# Mutating a nanobody against Profftella ribosomal RNA small subunit methyltransferase E

The target is ribosomal RNA small subunit methyltransferase E from Profftella, possibly a single domain of it: MLRFYYPIPFIIGQYLYLPDNIVNHLNVLHIKYRNTIILFNGFGGEYIAKLISIKKKILIKISSFSSSEMELPYTIILIQALPENRKFNLIIEKSVELGVKIIQPITTNRCVQLNNERITKKRIRWKNIIISATEQSGRNILPILAPNISFNNWLISKIFCKRILLSPRGKQKLSHWANNNQYTQKVELLIGPEGGFTEKEENLASKYGVIILSLGRRILRTETASLVALAILNGAWGEM

The starting nanobody, numbered sequentially along its chain: EVQLVESGGGLVQAGGSLRLSCVASGIDISISDFAWYRQPPGNERDWVATIFNDFTYYADSVKGRFTVSRDNAKNTLYLQMNSLEPEDTATYYCWDLWYGIWGQGTLVTVSS

Here is the predicted structure of the unmutated complex.
Amino acid sequence: MLRFYYPIPFIIGQYLYLPDNIVNHLNVLHIKYRNTIILFNGFGGEYIAKLISIKKKILIKISSFSSSEMELPYTIILIQALPENRKFNLIIEKSVELGVKIIQPITTNRCVQLNNERITKKRIRWKNIIISATEQSGRNILPILAPNISFNNWLISKIFCKRILLSPRGKQKLSHWANNNQYTQKVELLIGPEGGFTEKEENLASKYGVIILSLGRRILRTETASLVALAILNGAWGEM
Amino acid sequence: EVQLVESGGGLVQAGGSLRLSCVASGIDISISDFAWYRQPPGNERDWVATIFNDFTYYADSVKGRFTVSRDNAKNTLYLQMNSLEPEDTATYYCWDLWYGIWGQGTLVTVSS
Repeated sequence: MLRFYYPIPFIIGQYLYLPDNIVNHLNVLHIKYRNTIILFNGFGGEYIAKLISIKKKILIKISSFSSSEMELPYTIILIQALPENRKFNLIIEKSVELGVKIIQPITTNRCVQLNNERITKKRIRWKNIIISATEQSGRNILPILAPNISFNNWLISKIFCKRILLSPRGKQKLSHWANNNQYTQKVELLIGPEGGFTEKEENLASKYGVIILSLGRRILRTETASLVALAILNGAWGEM
Repeated sequence: EVQLVESGGGLVQAGGSLRLSCVASGIDISISDFAWYRQPPGNERDWVATIFNDFTYYADSVKGRFTVSRDNAKNTLYLQMNSLEPEDTATYYCWDLWYGIWGQGTLVTVSS
């Protein structure tokens, strides 16, 4: 069943016309073989809507509500150093599928330097990827795309949760740590850019209590590292 | 420390106009999406308008009379309210769709 994010409240029994962006998407998918769609507004739960008229405008009726959710029972915050090119698009898309709650871009020493204007334009695309991945994965709550911050500002933030930095220099594997920490409720998972973290950054992170862990013997690309790390946590904690 | 602060409310006679402002701090409004809600005295909050990816959506009761917009340079959202009716009397709130944060509200009273 096709799923669309529509950021307005719904009332069961309500008739409404779909907005142009959803109509355009439905027209591309040739929806005429379906009687229903799912709408969610990000407030939790989802609504089943009947397609009443499929013409120039599409009229629907809100028929029912389901309060079920696909959210992880723990919170993973992906702290992603901005990678080169369009790699962040893939990381966002797949981390949403893996149940991430918050995606926090950061700028580290070895990141490609982007000015604020470039970041602002990319964020429009990143939000749309989150929406599409949320629609496709069956989630009813959009993951948060936090504003970009510096590595140092992330370190000094007053968040009381487990904080993990992934590095080839980590003495313990993430999988081992996760198996020994089964009741973790919230974790920040820090992934470096293509060039990794400097030793100075890792030492500073360690001084702030960040746990330095590894993902095995082979060097992984940043997008691979992020997805593998999420999969390992979900596997260890019973969601995969 | 994301904050939204509404202003511009007050007393206006029926048929008049007001422009409400919602000033954001701790976020850049160009990277987020927002809604306006209102709470009439003794009632629940009602949806008024949404601005999302530069698309605008309006409740039927305000369509054609209210306009939502943003000024990224001033980090401010606006709700232009025209042809006000006594039924528009309410405390008006702005709301960030991504962070789930409400402003403190600004009272609009429309006298007959």

Every structure here, and every verdict on whether binding rises, falls or holds, is computed rather than measured.

## L97I

True or false: with L97I, the nanobody binds less well than the starting design? False; it is predicted to bind about as well. In CDR3, L97 rests against the target's P7, whereas isoleucine only grazes the target's Y5. The binder's I31 gains a backbone hydrogen bond to the target's K127, which may compensate. Leucine stays.

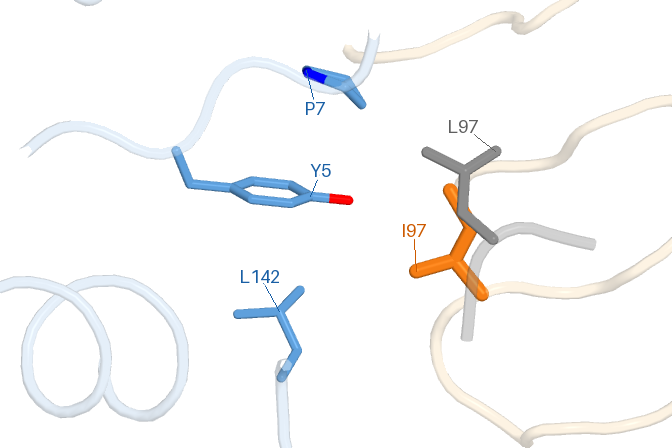
L97I near the target's Y5, P7 and L142, with the old side chain gray, the new one orange and target residues blue. In every panel, a dashed line is a polar contact in that particular model; the text follows the consensus of the predictions, so the two can differ.

## F52I

Which way does affinity move with F52I? Sharply downward, in the prediction. The CDR2 residue F52 lies against the target's Y5, P7 and I131, and with isoleucine the nanobody cannot be placed reliably. Both side chains are hydrophobic, so shape is the likelier problem: isoleucine branches right beside the backbone and may fit this patch poorly. We keep F52.

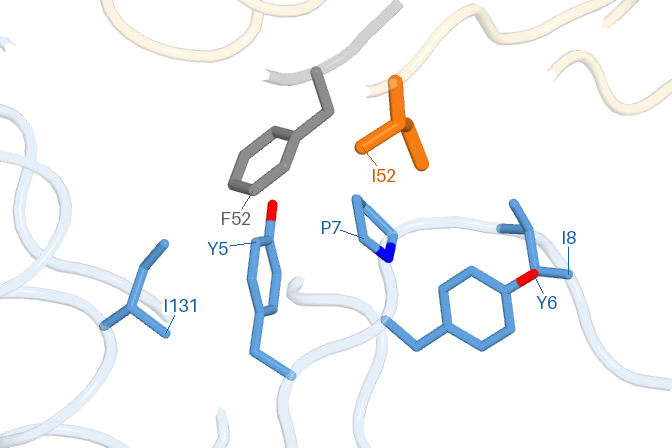
F52I beside the target's Y5, P7 and I131.

## D33Y

What does D33Y do to binding? Negative, and strongly so in the model. D33 in CDR1 forms a salt bridge with K127 on a target helix, while the tyrosine variant has no trustworthy bound structure. Losing the charge, adding a bulky ring, or both could be responsible. D33 remains.

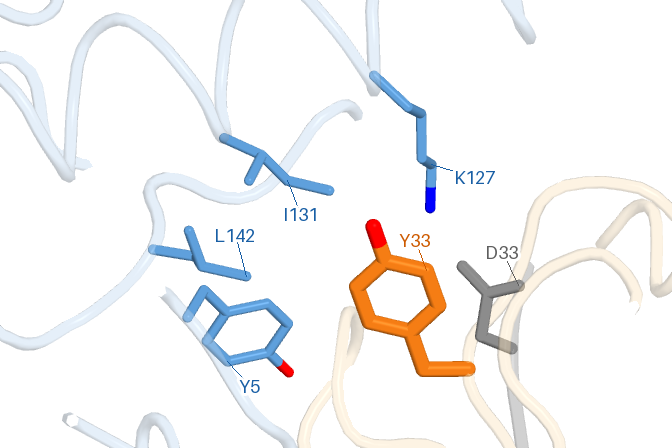
D33Y with the target's K127 and I131.

## S30E

If our budget covers only variants that improve binding, does S30E qualify? It does; predicted binding goes up. In CDR1, S30 brushes the target's T120 and K127, and glutamate brushes only T120, so the contacts do not explain the gain. A negative charge may suit a helix bearing R123 and K127, though no new salt bridge appears. S30E joins the best design so far.

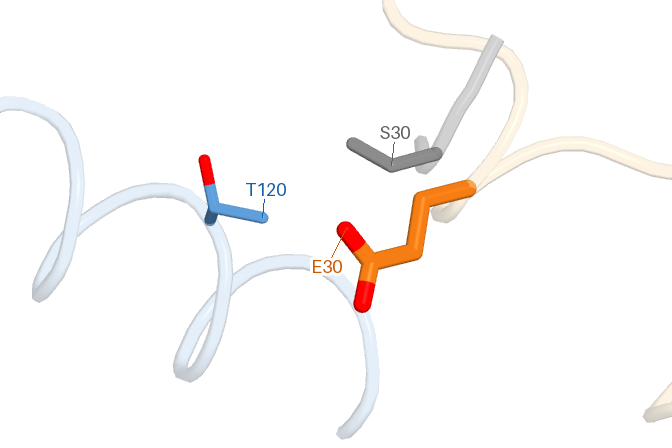
S30E next to the target's T120.

## T50L

True or false: T50L leaves the nanobody binding less well than the best design so far? True; modelled binding is far weaker. T50 in CDR2 touches the target's P7 and hydrogen bonds to its backbone. Leucine keeps the touch but cannot make the bond.

Other contacts shift too. The binder's F55 and Y99 leave the target's N21 and I144, while its V2, I31 and Y99 reach P147, I124 and R123, respectively. The larger side chain may be nudging the whole interface out of place. T50 stays.

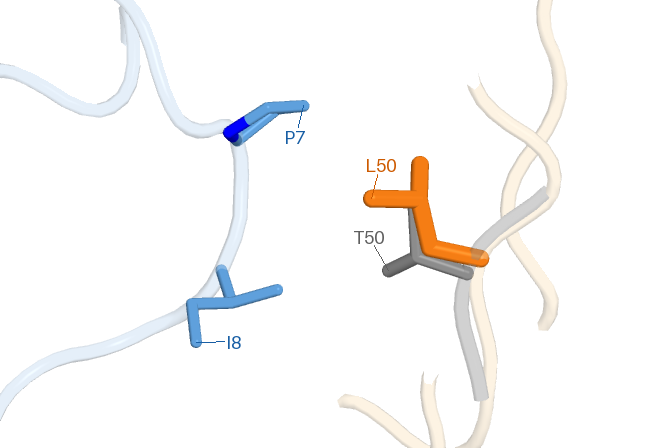
T50L beside the target's P7 and I8.

## G100R

In which direction does G100R take affinity? Upward, by a large predicted margin. G100 in CDR3 has no lasting contact with the target, but arginine hydrogen bonds to the backbone of the target's L142. A long side chain rich in hydrogen-bond donors suits an exposed loop backbone, and replacing glycine may also steady CDR3. We carry R100 forward.

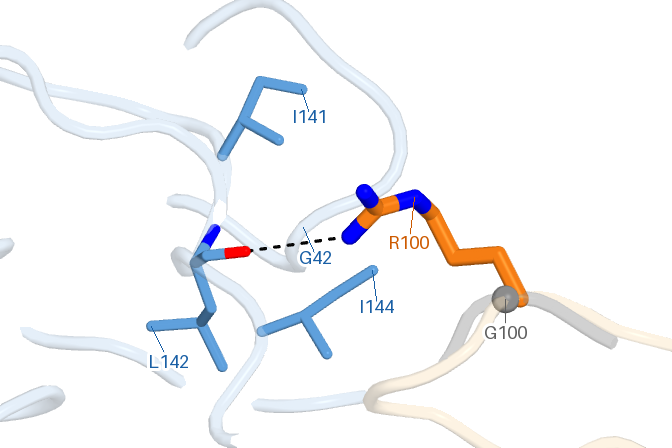
G100R near the target's I141, L142 and I144.

## F55L

What is the effect of F55L? Neutral, by computation. The ring of F55 in CDR2 leans on the target's N21, and leucine makes no persistent contact. That contact seems to be worth little. We stay with F55.

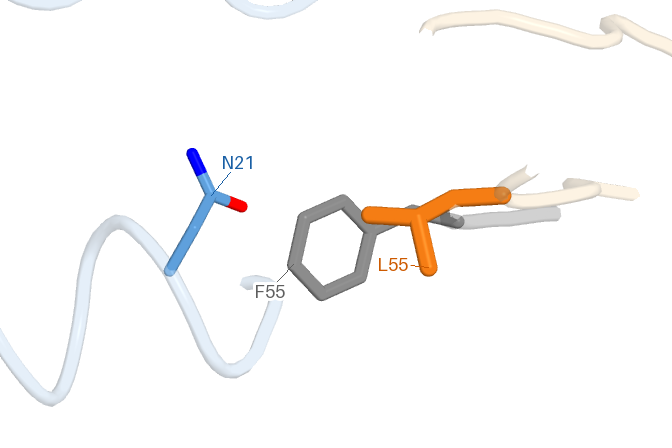
F55L near the target's N21.

## D33A and Y99R

Suppose we can pay only for better binders: does D33A with Y99R make the cut? No; expected binding drops steeply, and no credible complex emerges. Alanine cannot form the salt bridge from D33 to the target's K127. Arginine replaces a CDR3 tyrosine that lies on the target's I144 and P147 and hydrogen bonds to the L145 backbone. The result echoes D33Y, but either mutation could be to blame. Neither is kept.

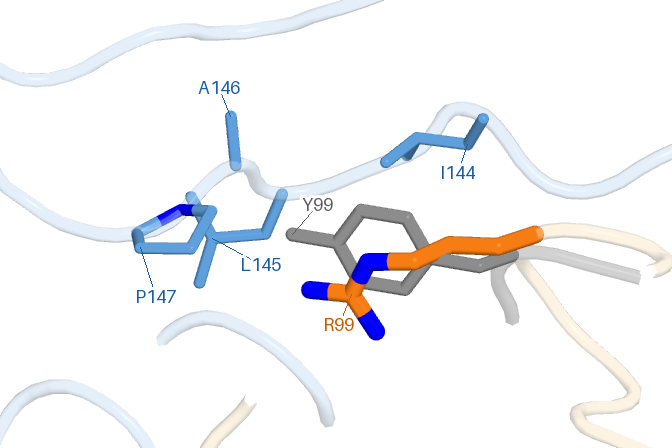
Y99R along the target's I144, L145, A146 and P147.

## F52W and Y57F

True or false: with F52W and Y57F, binding falls below that of the best design so far? False; it is predicted to improve. Tryptophan holds on to the target's Y5 and P7, gives up I131, and adds Y6 and N21. Nearby, F57 retains tyrosine's contacts with the target's Y6, I8 and P19, but not P7.

The binder's F55 now reaches the target's P19, and Y99 hydrogen bonds to R123. Meanwhile, the binder's N53 loses a hydrogen bond to K127, and T50 loses its contact and bond with P7, so that bond is evidently dispensable. Nonpolar rings plausibly suit this proline-rich, aromatic surface, but neither mutation can take the credit alone. Both go forward.

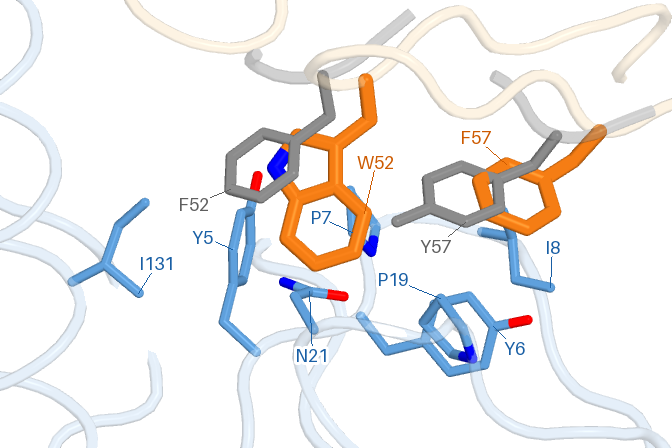
F52W and Y57F against the target's Y5, Y6, P7, I8, P19 and N21.

## F55D

Where does affinity go with F55D? Nowhere much, the model says. The binder's F55 now covers the target's P19, D20 and N21, whereas aspartate only skims P19. The binder's W52 picks up P19, perhaps offsetting the loss. Even an acid near the target's D20 is tolerated, but F55 stays.

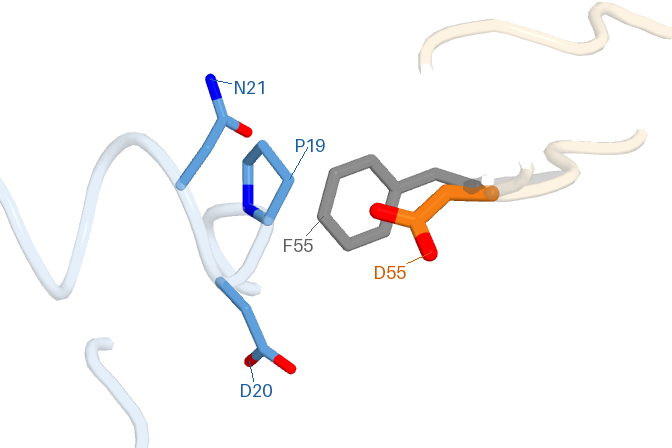
F55D near the target's P19, D20 and N21.

## W52L

What verdict describes the effect of W52L? Neutral, as predicted. Leucine keeps the target's Y5 and P7 but lets go of Y6 and N21. The hydrogen bonds from the binder's T50 to P7 and N53 to K127 return, while its I31, F55 and Y99 lose T120, P19 and R123, respectively.

Position 52 therefore seems not to need a ring. Leucine branches farther from the backbone than isoleucine, which may explain their different fates, although they were tried in different backgrounds. W52 is retained.

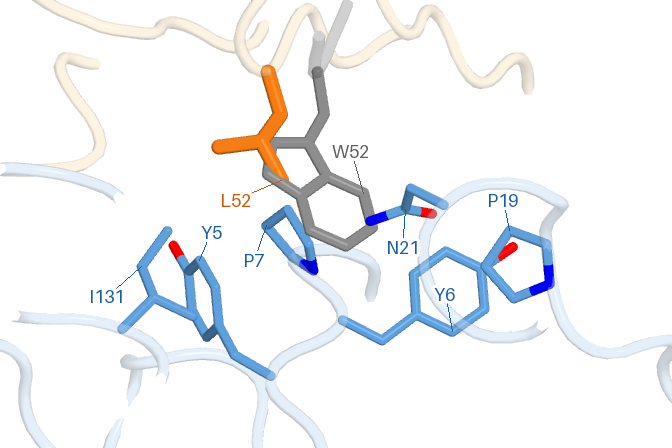
W52L beside the target's Y5, Y6, P7 and N21.

## L97K

With funds only for improvements, do we order L97K? We do not; computed binding is much weaker. Lysine still meets the target's P7, adds Y5, and hydrogen bonds to the N41 backbone. The binder's T50 and N53 regain their hydrogen bonds, while its I31, W52 and F55 lose the target's T120, Y6 and P19, respectively. Since isoleucine was tolerated, the likely cost is burying a charge against a nonpolar patch. L97 stays.

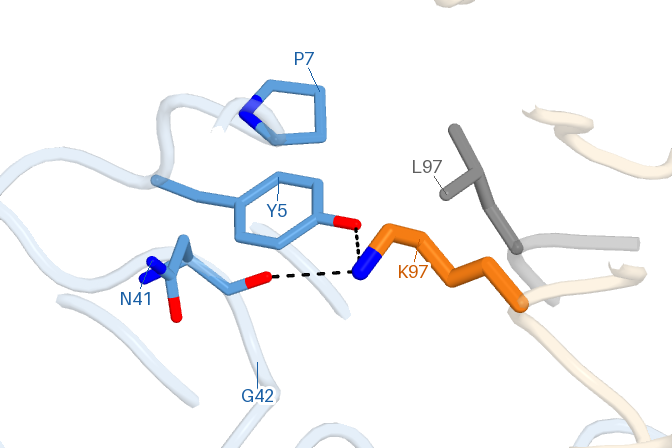
L97K among the target's Y5, P7 and N41.

## T50W and W52P

True or false: T50W with W52P binds less well than the best design so far? True, and by a wide predicted margin, with no dependable bound arrangement. Tryptophan adds bulk where the binder's T50 meets the target's I8. Proline removes the ring covering the target's Y5, Y6, P7 and N21, and may distort CDR2. We cannot separate the two effects, and both mutations are dropped.

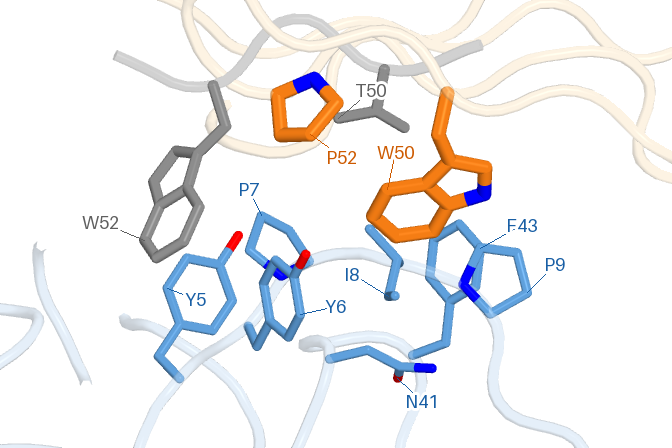
T50W and W52P near the target's Y5, Y6, P7, I8 and P9.

## G26A

Does affinity move up or down with G26A? Neither; in the model it holds about level. Glycine and alanine at this CDR1 position both make only glancing contact with the target's P147, so an added methyl group probably has little to grip. G26 remains.

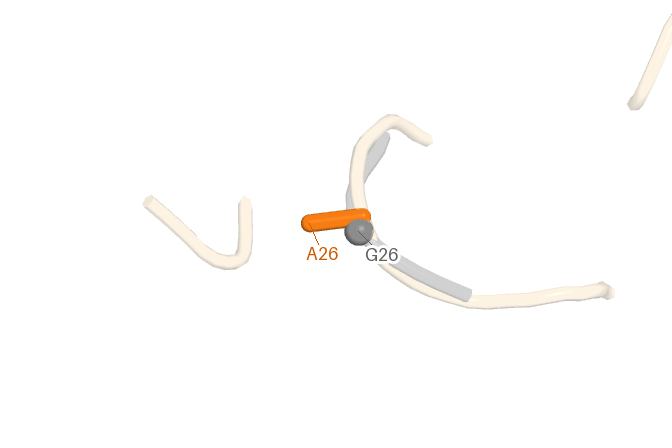
G26A, with no target residue near enough to be drawn.

## D28L and F55T

How would you sum up the effect of D28L with F55T? Neutral, according to the prediction. In CDR1, leucine just grazes the target's T120, as aspartate did. Threonine gives up the contacts of F55 with the target's P19, D20 and N21. Both positions appear peripheral, though opposing effects could cancel. Neither mutation is adopted.

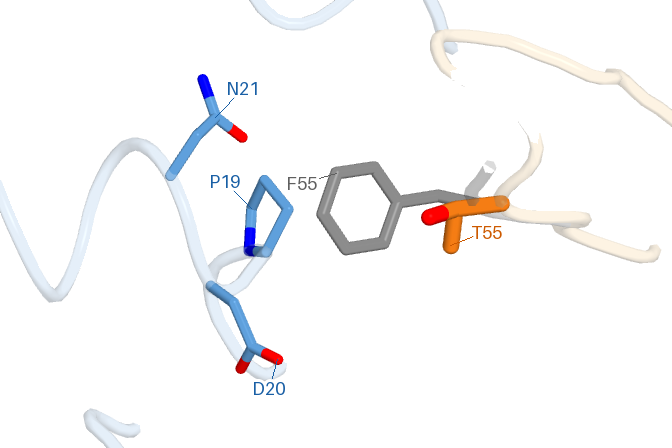
F55T near the target's P19, D20 and N21.

## G26R

If only a gain justifies the expense, is G26R worth making? No; predicted binding is essentially flat. Like glycine, arginine scarcely reaches the target's P147. Unlike R100, it finds no hydrogen-bond partner on the target, which suggests that arginine's value depends on its placement. We keep G26.

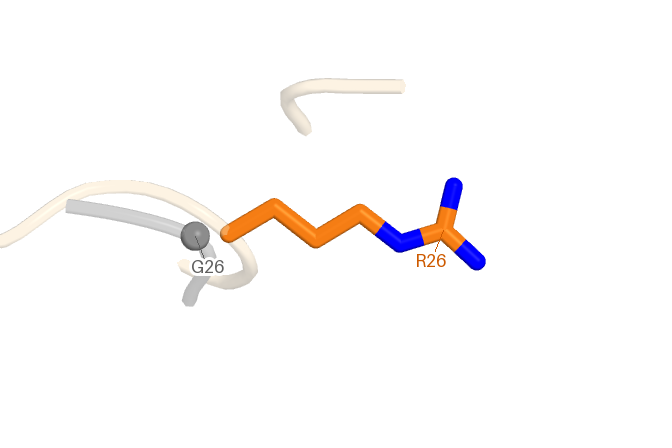
G26R, shown without target residues because none lies close enough.

## N53D and F55H

True or false: N53D with F55H weakens binding relative to the best design so far? False; it is expected to bind about equally well. In CDR2, aspartate turns a faint contact with the target's K127 into a salt bridge. Histidine keeps the target's P19 and N21 but loses D20. The new bridge may add little because the binder's D33 already pairs with K127, or histidine may mask a gain. Neither mutation is carried forward.

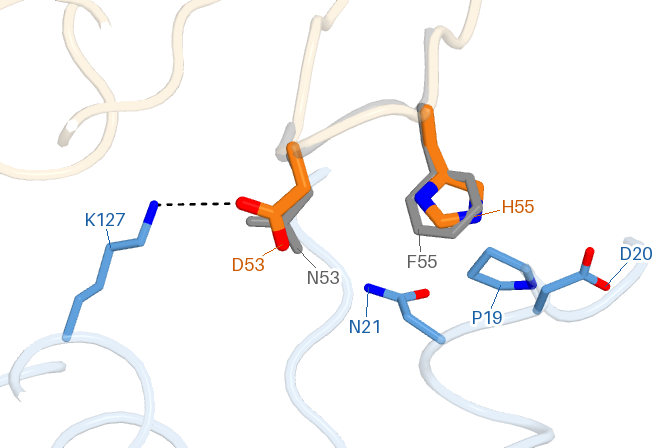
N53D and F55H with the target's K127, P19, D20 and N21.

## What this target wants from a binder

The best design overall carries S30E, F52W, Y57F and G100R. Its interface is modelled with confidence, and it is predicted to bind far better than the starting nanobody.

Its sequence is: EVQLVESGGGLVQAGGSLRLSCVASGIDIEISDFAWYRQPPGNERDWVATIWNDFTFYADSVKGRFTVSRDNAKNTLYLQMNSLEPEDTATYYCWDLWYRIWGQGTLVTVSS

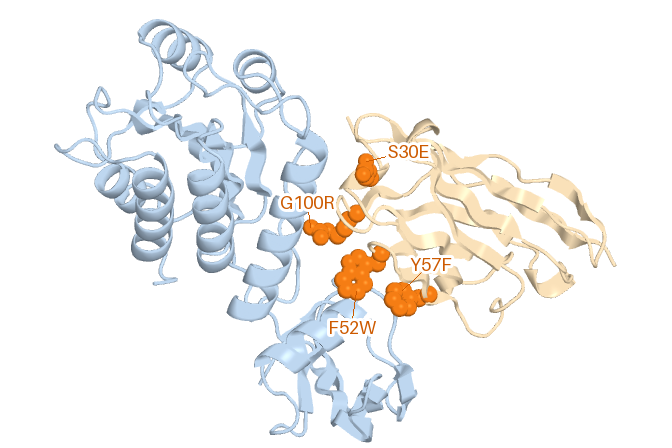
The final complex, with the target pale blue, the binder pale orange and the side chains that differ from the start as orange spheres.

Over the target's Y5 to P9 and P19, the predictions favor nonpolar cover: tryptophan or leucine at binder position 52, phenylalanine at 57 (tested only alongside W52 or L52), and leucine or isoleucine at 97. They also favor the small threonine at 50.

Along the target helix bearing K127, they favor keeping the D33 salt bridge and placing glutamate at 30. For the target loop from L142 to P147, they favor R100, which bonds to the L142 backbone and lies against I144. The neighboring Y99 contacts the same loop but was never changed alone.

The binder's I31, W47, W95 and W98 also support the modelled interface, with W98 spanning the target's K127, I130, I131, L142 and L145. None was mutated, so their importance is untested.

The predictions argue against replacing D33, adding bulk at 50, or putting isoleucine at 52 or lysine at 97. Proline at 52 and arginine at 99 are suspect, though each appeared only in a pair. Changes tried at 26, 28, 53 and 55 make little predicted difference, and an extra contact alone is no guarantee of a better design.